The target is a non-specific lipid-transfer protein from the plant tribe Acalypheae, and the binder is an antibody Fv with a heavy chain (HC) and a light chain (LC). All structures and binding changes here are model predictions, not measurements.

Target sequence: MRHLAGLLTILMLILGSAAGDPLPPCTVIVNQLNPCVPFLTRNVATPSQTCCGGVRYLANYSSSKGDRISICQCIEGSQSMFPLIDFSLISNLPASCSVPITLPKITPTFDCSTV

Starting design: VH: EVQLQQSGPELVQPGASVKISCKTSGYTFTKHLTHWVKQSHGKSLEWIGGIDPLFGITSYKQSFKDKATLTVDKSSSTAYMELNSLTSEDSAVYYCATWSFLYWGQGTLVTVSA VL: DILLTQSPAILSVSPGERVSFSCRASQSVYESLHWFQQRINGSPRLLIEYADVLISGIPSRFSGSGSGTDFTLTINSVESEDIADYYCQQTRSYPLTFGSGTKLEIK

Modelled complex:
Amino acid sequence: MRHLAGLLTILMLILGSAAGDPLPPCTVIVNQLNPCVPFLTRNVATPSQTCCGGVRYLANYSSSKGDRISICQCIEGSQSMFPLIDFSLISNLPASCSVPITLPKITPTFDCSTV
Amino acid sequence: EVQLQQSGPELVQPGASVKISCKTSGYTFTKHLTHWVKQSHGKSLEWIGGIDPLFGITSYKQSFKDKATLTVDKSSSTAYMELNSLTSEDSAVYYCATWSFLYWGQGTLVTVSA
Amino acid sequence: DILLTQSPAILSVSPGERVSFSCRASQSVYESLHWFQQRINGSPRLLIEYADVLISGIPSRFSGSGSGTDFTLTINSVESEDIADYYCQQTRSYPLTFGSGTKLEIK
Repeated sequence: MRHLAGLLTILMLILGSAAGDPLPPCTVIVNQLNPCVPFLTRNVATPSQTCCGGVRYLANYSSSKGDRISICQCIEGSQSMFPLIDFSLISNLPASCSVPITLPKITPTFDCSTV
Repeated sequence: EVQLQQSGPELVQPGASVKISCKTSGYTFTKHLTHWVKQSHGKSLEWIGGIDPLFGITSYKQSFKDKATLTVDKSSSTAYMELNSLTSEDSAVYYCATWSFLYWGQGTLVTVSA
Repeated sequence: DILLTQSPAILSVSPGERVSFSCRASQSVYESLHWFQQRINGSPRLLIEYADVLISGIPSRFSGSGSGTDFTLTINSVESEDIADYYCQQTRSYPLTFGSGTKLEIK
């Protein structure tokens, strides 16, 4: 019983992250990265496990250019919520979380159409 | 096109207050901090403070905490700075800037008569 | 407060020369150092953000380098339109601060 319920829960989480899921609203996207703020403001040397979970969640949308552009725009437009973010660290975040995604050097003025 | 249109020059007496406006267009006002910068004649740029237009949260340089008050009107996409208790040392050009200082207003000259 | 010291105060060069502007921070700002141009009677104009990222629409003759405490803005072949004051700015910590500026003059 516990093993079957656990397997169904795991399977539903995997299926819920499958390709073709609609991109969530910007508020959800930005909240996935909120735990990364201590790393991105240079207050800790490495991102937390929760931060890296948010990075992995967003990585599931990385195959669609439209989704990548939308995520990029959400991040750029969130600067007022997260002052003093060091944007030079954003491109390092996937590697710091062992996520196999290469990002360009993203800044507050970065052209999101190029992702 | 992004524009920050500031209110016109002010000639004021010592001890008075002035309120400078910065009307914005061409971007989503609530997505970017609005900053205010002082430039006295022949001098460098000095950051006064910034405001988060979504939540109204402000940050000030310590020397301006009792001098400047930053506010916004989201419905008109306009940022304001009020300077109180003016002295000749407040005579300067004042700028608003947004989108991480990518866009700037044209500046507002404030002259405090002796 | 993080003090930004720019040197020299005045640079005087001929058209076509390479020129470099120095900015030194009183403590590390990592890469959170940005460069501005201000022409006479003009507003500041962002040239370079995050030490070395050229802003869209800025001529490629402008470049930036450095990290930590020592930063350089370079114009590889100065043009007459480059006559201006140049400022560095840090955004590592509040209060945000600007350097004292370097005036570029062209002979």

The site includes the target's Thr41 and Arg42, a helix-and-loop stretch from Glu76 to Ser88, and a loop from Lys105 to Phe110. Residues marked HC or LC are the binder's, numbered sequentially along each chain; unmarked residues are the target's. The starting design is the first running best.

## Variant 1: HC Lys31Tyr + HC Trp99Lys + HC Ser100Trp

HC Lys31 rests on Gly77, HC Trp99 hydrogen-bonds to the Pro108 backbone, and HC Ser100 bonds to Gln79 and touches Pro108. The set is predicted to be tolerated, without gain, and is not kept. The tyrosine meets Glu76, the lysine Thr109, and the tryptophan Leu84 and Pro108. Lost LC contacts with Thr107 and Thr109 may offset these.

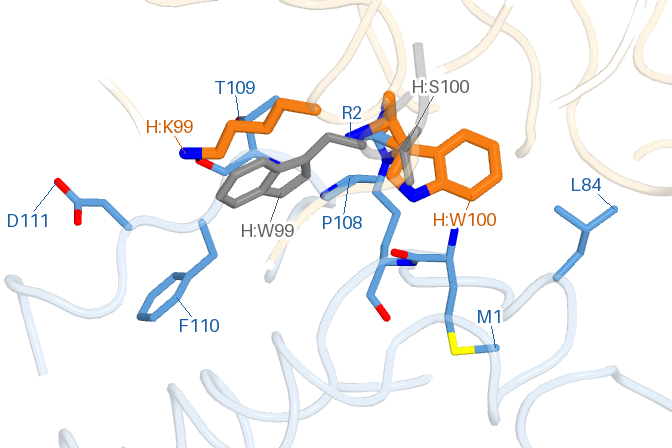
HC Ser100Trp and HC Trp99Lys near Leu84, Pro108 and Thr109, with old side chains gray, new ones orange and target residues blue. Dashes in these pictures mark polar contacts in a single prediction; the text follows the consensus of the predictions, so the two can differ.

## Variant 2: LC Val53Ser

LC Val53, in CDR-L2, lies against Lys105 and Thr107. Serine scores far below the running best, and no reliable binding mode emerges. A small polar side chain probably cannot replace valine's nonpolar surface.

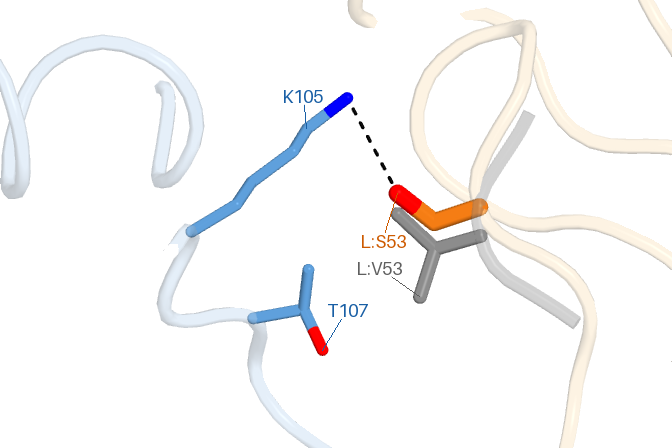
LC Val53Ser beside Lys105 and Thr107.

## Variant 3: HC Leu102Thr

HC Leu102, in CDR-H3, leans on Thr109. The predicted loss is large, and the complex's geometry becomes uncertain. Shorter and more polar, threonine may fail to cover Thr109.

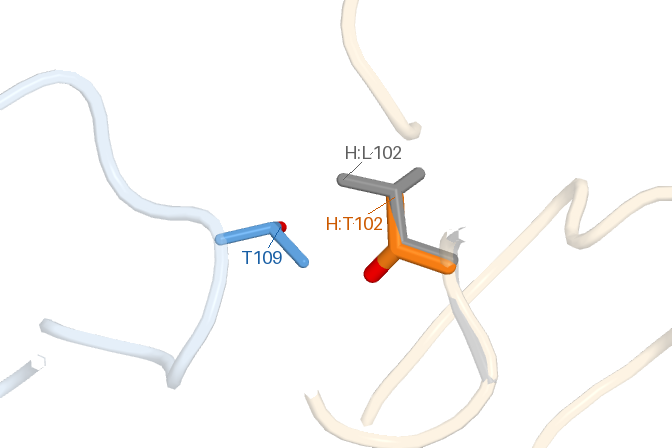
HC Leu102Thr near Thr109, overlaid on the earlier pose.

## Variant 4: HC Asp52Arg + LC Glu31Lys + LC Tyr50Phe

HC Asp52 touches Ser80. LC Glu31 salt-bridges to Arg42 but sits near the like-charged Asp86. LC Tyr50 hydrogen-bonds to the Ile85 and Phe87 backbones and contacts Asp86, Phe87, Thr107 and Pro108. The combination is expected to reduce affinity sharply, with no dependable placement. The two charge reversals and the lost hydroxyl cannot be judged separately.

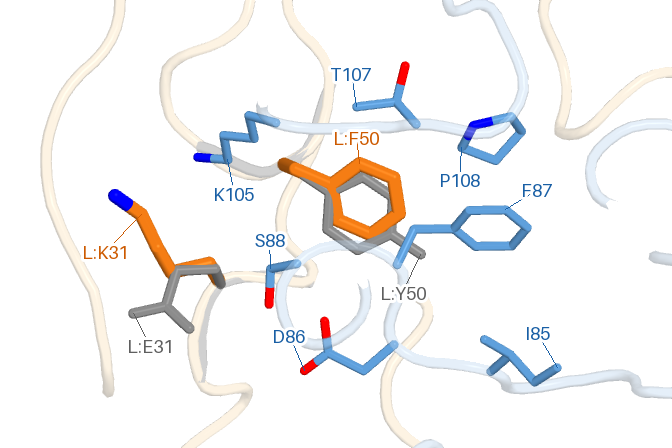
LC Tyr50Phe and LC Glu31Lys around Ile85 to Ser88, overlaid on the earlier pose.

## Variant 5: HC Lys31Tyr + HC Trp99Lys + LC Ile55His

HC Lys31 contacts Gly77, HC Trp99 bonds to the Pro108 backbone, and LC Ile55 touches Thr109. These mutations are predicted to improve binding and become part of the running best. HC Tyr31 covers Glu76 and Gly77, HC Lys99 salt-bridges to Glu76, and LC His55 hydrogen-bonds to Thr109. Nearby, HC His32 meets Glu76, HC Asp52 bonds to Ser80 and HC Phe55 reaches Met81, though HC Ser100 loses Gln79. The salt bridge, absent in variant 1, may contribute, but no mutation is isolated.

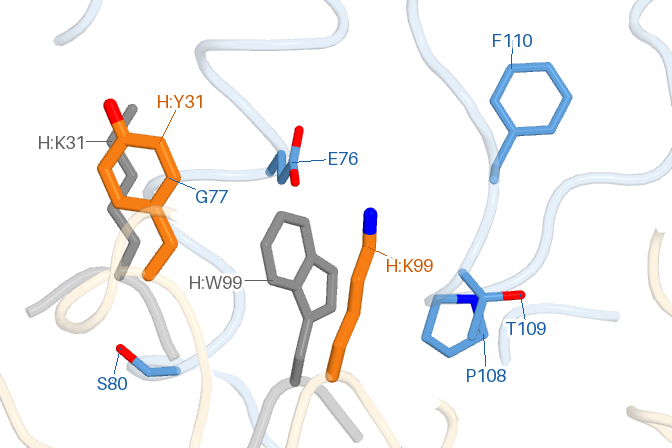
HC Lys31Tyr and HC Trp99Lys near Glu76, Gly77 and Thr109.

## Variant 6: HC His32Arg + HC Leu33Gln + LC Tyr30Val

HC His32 hydrogen-bonds to Glu76, HC Leu33 touches Ser80, and LC Tyr30 lies against Arg42. The variant scores far below the running best and has no trustworthy fit. Arginine may be too long despite its complementary charge, or valine too short to cover Arg42.

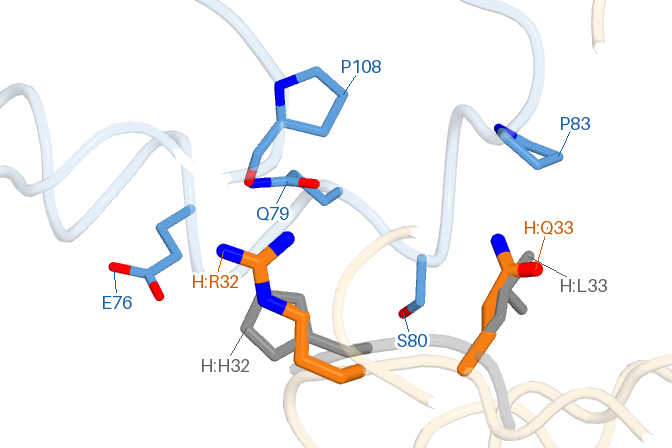
HC His32Arg and HC Leu33Gln near Glu76 and Ser80, overlaid on the earlier pose.

## Variant 7: HC Phe55Ile + LC Arg92Met + LC Tyr94Phe

HC Phe55 contacts Met81, LC Arg92 bonds to the Thr41 backbone, and LC Tyr94 touches Leu84. Together the mutations are predicted to be very damaging, leaving the interface unresolved. Methionine cannot supply arginine's side-chain hydrogen bond, one possible cause among several.

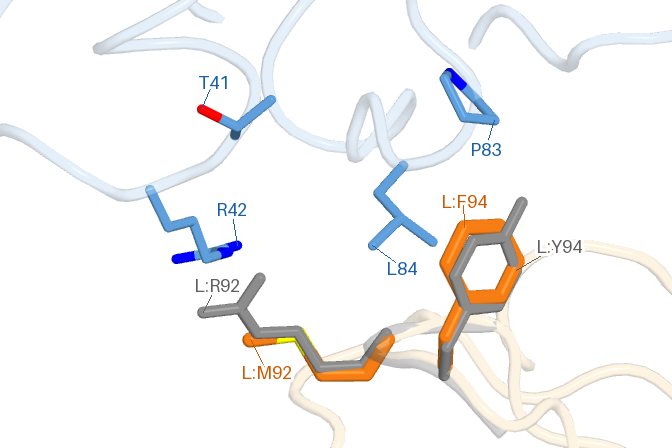
LC Tyr94Phe and LC Arg92Met near Thr41, Arg42 and Leu84.

## Variant 8: LC Glu31Asp + LC Tyr50Gly + LC Ser93Pro

LC Glu31 pairs with Arg42 and bonds to Ser88, near Asp86. LC Tyr50 spans Ile85 to Ser88, Thr107 and Pro108, while LC Ser93 grazes Leu84. A large predicted loss follows, without a credible complex. Glycine and proline both alter backbone preferences and could reshape the loops.

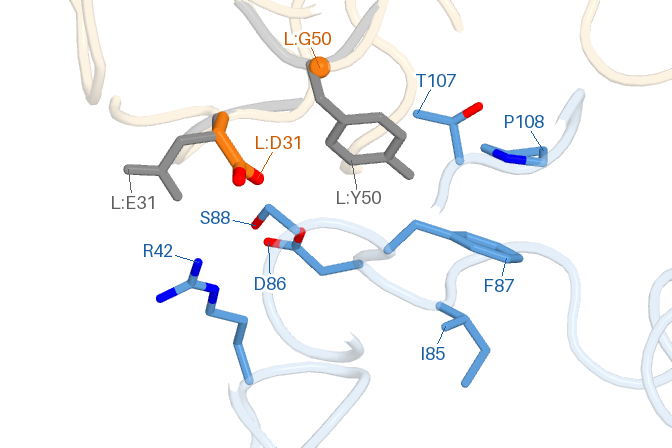
LC Tyr50Gly and LC Glu31Asp near Arg42 and Ile85 to Ser88, overlaid on the earlier pose.

## Variant 9: HC Leu33Thr + HC Ser100Trp + LC Tyr50Asp

HC Leu33 touches Ser80, HC Ser100 touches Pro108, and LC Tyr50 makes its backbone bonds to Ile85 and Phe87. The trio is predicted to be strongly advantageous and is carried forward. HC Trp100 hydrogen-bonds to Gln79 and nestles against Leu84, Phe87 and Pro108, and LC Glu49 gains a bond to the Thr109 backbone. HC Thr33 has no consistent contact, and LC Asp50 only skims the target. Tryptophan brought no net gain in variant 1, so its smaller partners may be making room for it here.

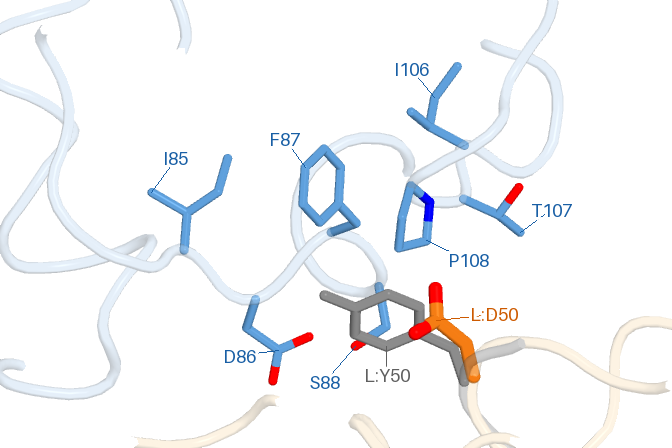
LC Tyr50Asp near Phe87, Ser88, Thr107 and Pro108.

## Variant 10: HC Asp52Ser

HC Asp52, in CDR-H2, hydrogen-bonds to Ser80. Serine scores level with the running best, so aspartate stays. The new side chain hardly reaches Ser80, suggesting the bond contributes little.

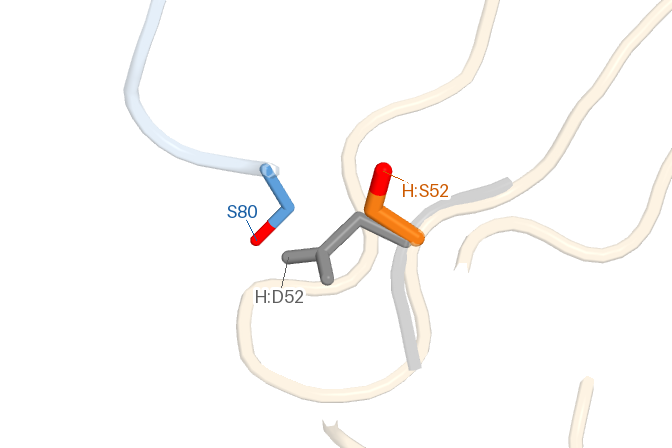
HC Asp52Ser beside Ser80.

## Variant 11: LC Tyr30Phe + LC Asp50Trp + LC Val53Ala

LC Tyr30 covers Arg42, LC Asp50 lightly contacts Phe87, Ser88 and Ile106 to Pro108, and LC Val53 meets Lys105 and Thr107. The set is predicted to impair binding severely, and placement is unreliable. LC Trp50 could crowd HC Trp100, while trimming LC Val53 echoes variant 2.

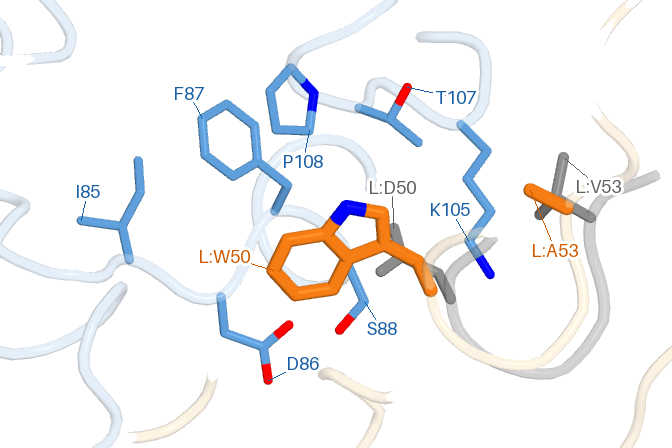
LC Asp50Trp and LC Val53Ala near Phe87, Lys105 and Thr107.

## Variant 12: LC Glu31Lys

LC Glu31, in CDR-L1, still pairs with Arg42 and bonds to Ser88, close to Asp86. Reversing its charge is expected to enhance affinity, and lysine joins the running best. It simply rests against Ser88, giving up both the salt bridge and the hydrogen bond. Relief of repulsion from Asp86 plausibly outweighs those losses. Variant 4 fared poorly with this mutation, but in different company.

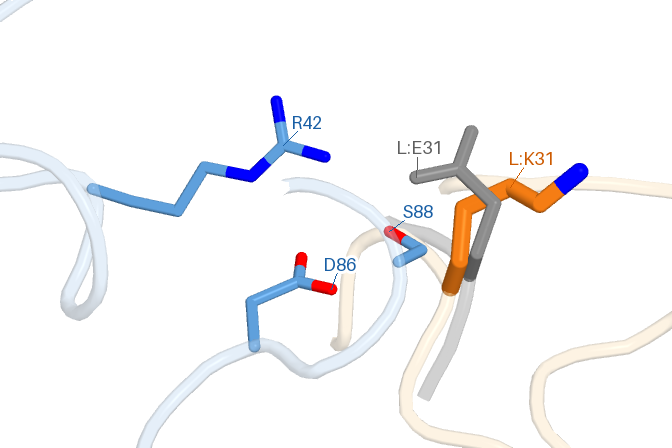
LC Glu31Lys among Arg42, Asp86 and Ser88.

## Variant 13: HC Phe55Tyr + LC Ser32Arg + LC His55Leu

HC Phe55 contacts Met81, LC Ser32 brushes Ile85 and Asp86, and LC His55 bonds to Thr109. The predicted loss is steep, with no well-defined interface. Arginine may not fit where serine sat, though the other mutations could also be responsible.

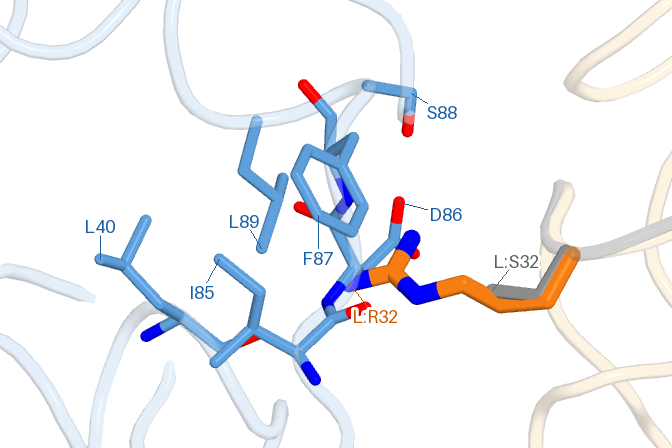
LC Ser32Arg near Ile85 and Asp86, overlaid on the earlier pose.

## Variant 14: LC Tyr30Ser

LC Tyr30 lies against Arg42. The variant scores below the running best. Serine keeps contact and adds a hydrogen bond to Arg42, while HC Tyr31 loses a backbone bond to Gln79. A broad aromatic face probably suits arginine better than a small hydroxyl does.

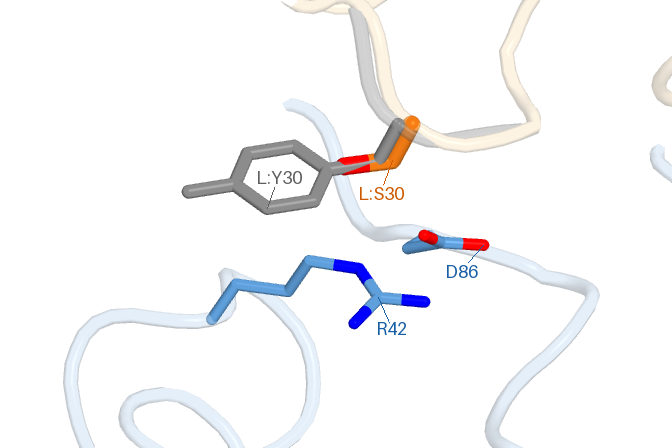
LC Tyr30Ser near Arg42 and Asp86.

## Variant 15: HC Asp52His

HC Asp52 bonds to Ser80. Histidine is predicted to be tolerated, with no advantage, and is not adopted. It touches Ser80 without bonding, and HC contacts with Gln79 and Met81 are lost. The contacts do not explain why these losses cost so little.

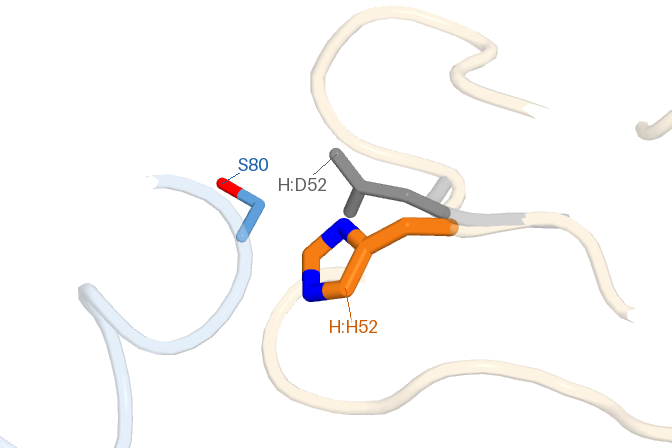
HC Asp52His beside Ser80.

## Variant 16: LC His55Tyr

LC His55 hydrogen-bonds to Thr109. Predicted binding is essentially unchanged with tyrosine, so histidine remains. Tyrosine only grazes Thr109, which suggests this bond is dispensable too.

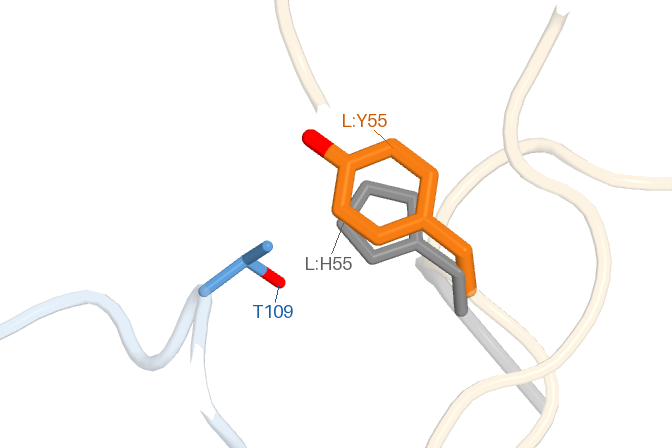
LC His55Tyr beside Thr109.

## Variant 17: HC Phe55Tyr + HC Trp100Leu + LC Asp50Lys

HC Phe55 touches Met81, HC Trp100 engages Gln79, Leu84, Phe87 and Pro108, and LC Asp50 skims the target nearby. The variant is expected to reduce affinity greatly, and no convincing complex forms. Leucine lacks tryptophan's breadth and hydrogen-bond donor, and lysine brings positive charge toward the Lys105 loop; either could matter.

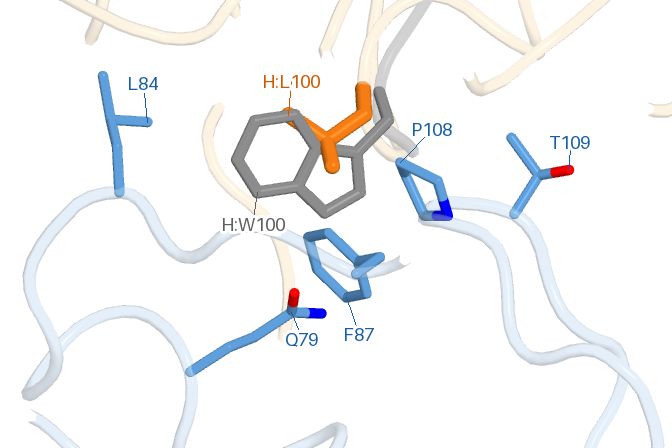
HC Trp100Leu near Gln79, Leu84, Phe87 and Pro108, overlaid on the earlier pose.

## What this target wants

The best design is variant 12, which scores far above the start and has a confidently predicted interface. It carries HC Lys31Tyr + HC Leu33Thr + HC Trp99Lys + HC Ser100Trp + LC Glu31Lys + LC Tyr50Asp + LC Ile55His.

Final design: VH: EVQLQQSGPELVQPGASVKISCKTSGYTFTYHTTHWVKQSHGKSLEWIGGIDPLFGITSYKQSFKDKATLTVDKSSSTAYMELNSLTSEDSAVYYCATKWFLYWGQGTLVTVSA VL: DILLTQSPAILSVSPGERVSFSCRASQSVYKSLHWFQQRINGSPRLLIEDADVLHSGIPSRFSGSGSGTDFTLTINSVESEDIADYYCQQTRSYPLTFGSGTKLEIK

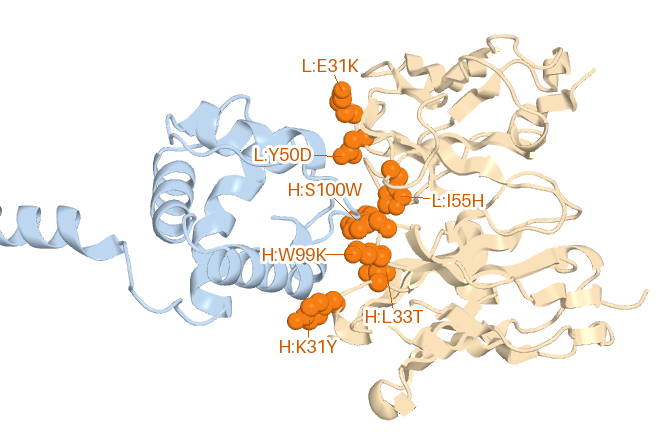
The final complex, with the target pale blue, the binder pale orange and side chains that differ from the start as orange spheres.

The predictions favor a large aromatic at HC 100 against Leu84, Phe87 and Pro108, combined with smaller residues at HC 33 and LC 50. They also favor HC Tyr31, His32 and Lys99 around Glu76, though support for both arrangements comes only from grouped mutations. LC Glu49 hydrogen-bonds to Thr107 and Thr109 but is never varied.

Single mutations give firmer guidance: nonpolar LC Val53 and HC Leu102 against Thr107 and Thr109, aromatic LC Tyr30 on Arg42, and lysine rather than glutamate at LC 31 near Asp86. HC 52 and LC 55 allow some variation. The predictions argue against small polar replacements at LC 30, LC 53 and HC 102, and against keeping a salt bridge at the price of a like-charge neighbor.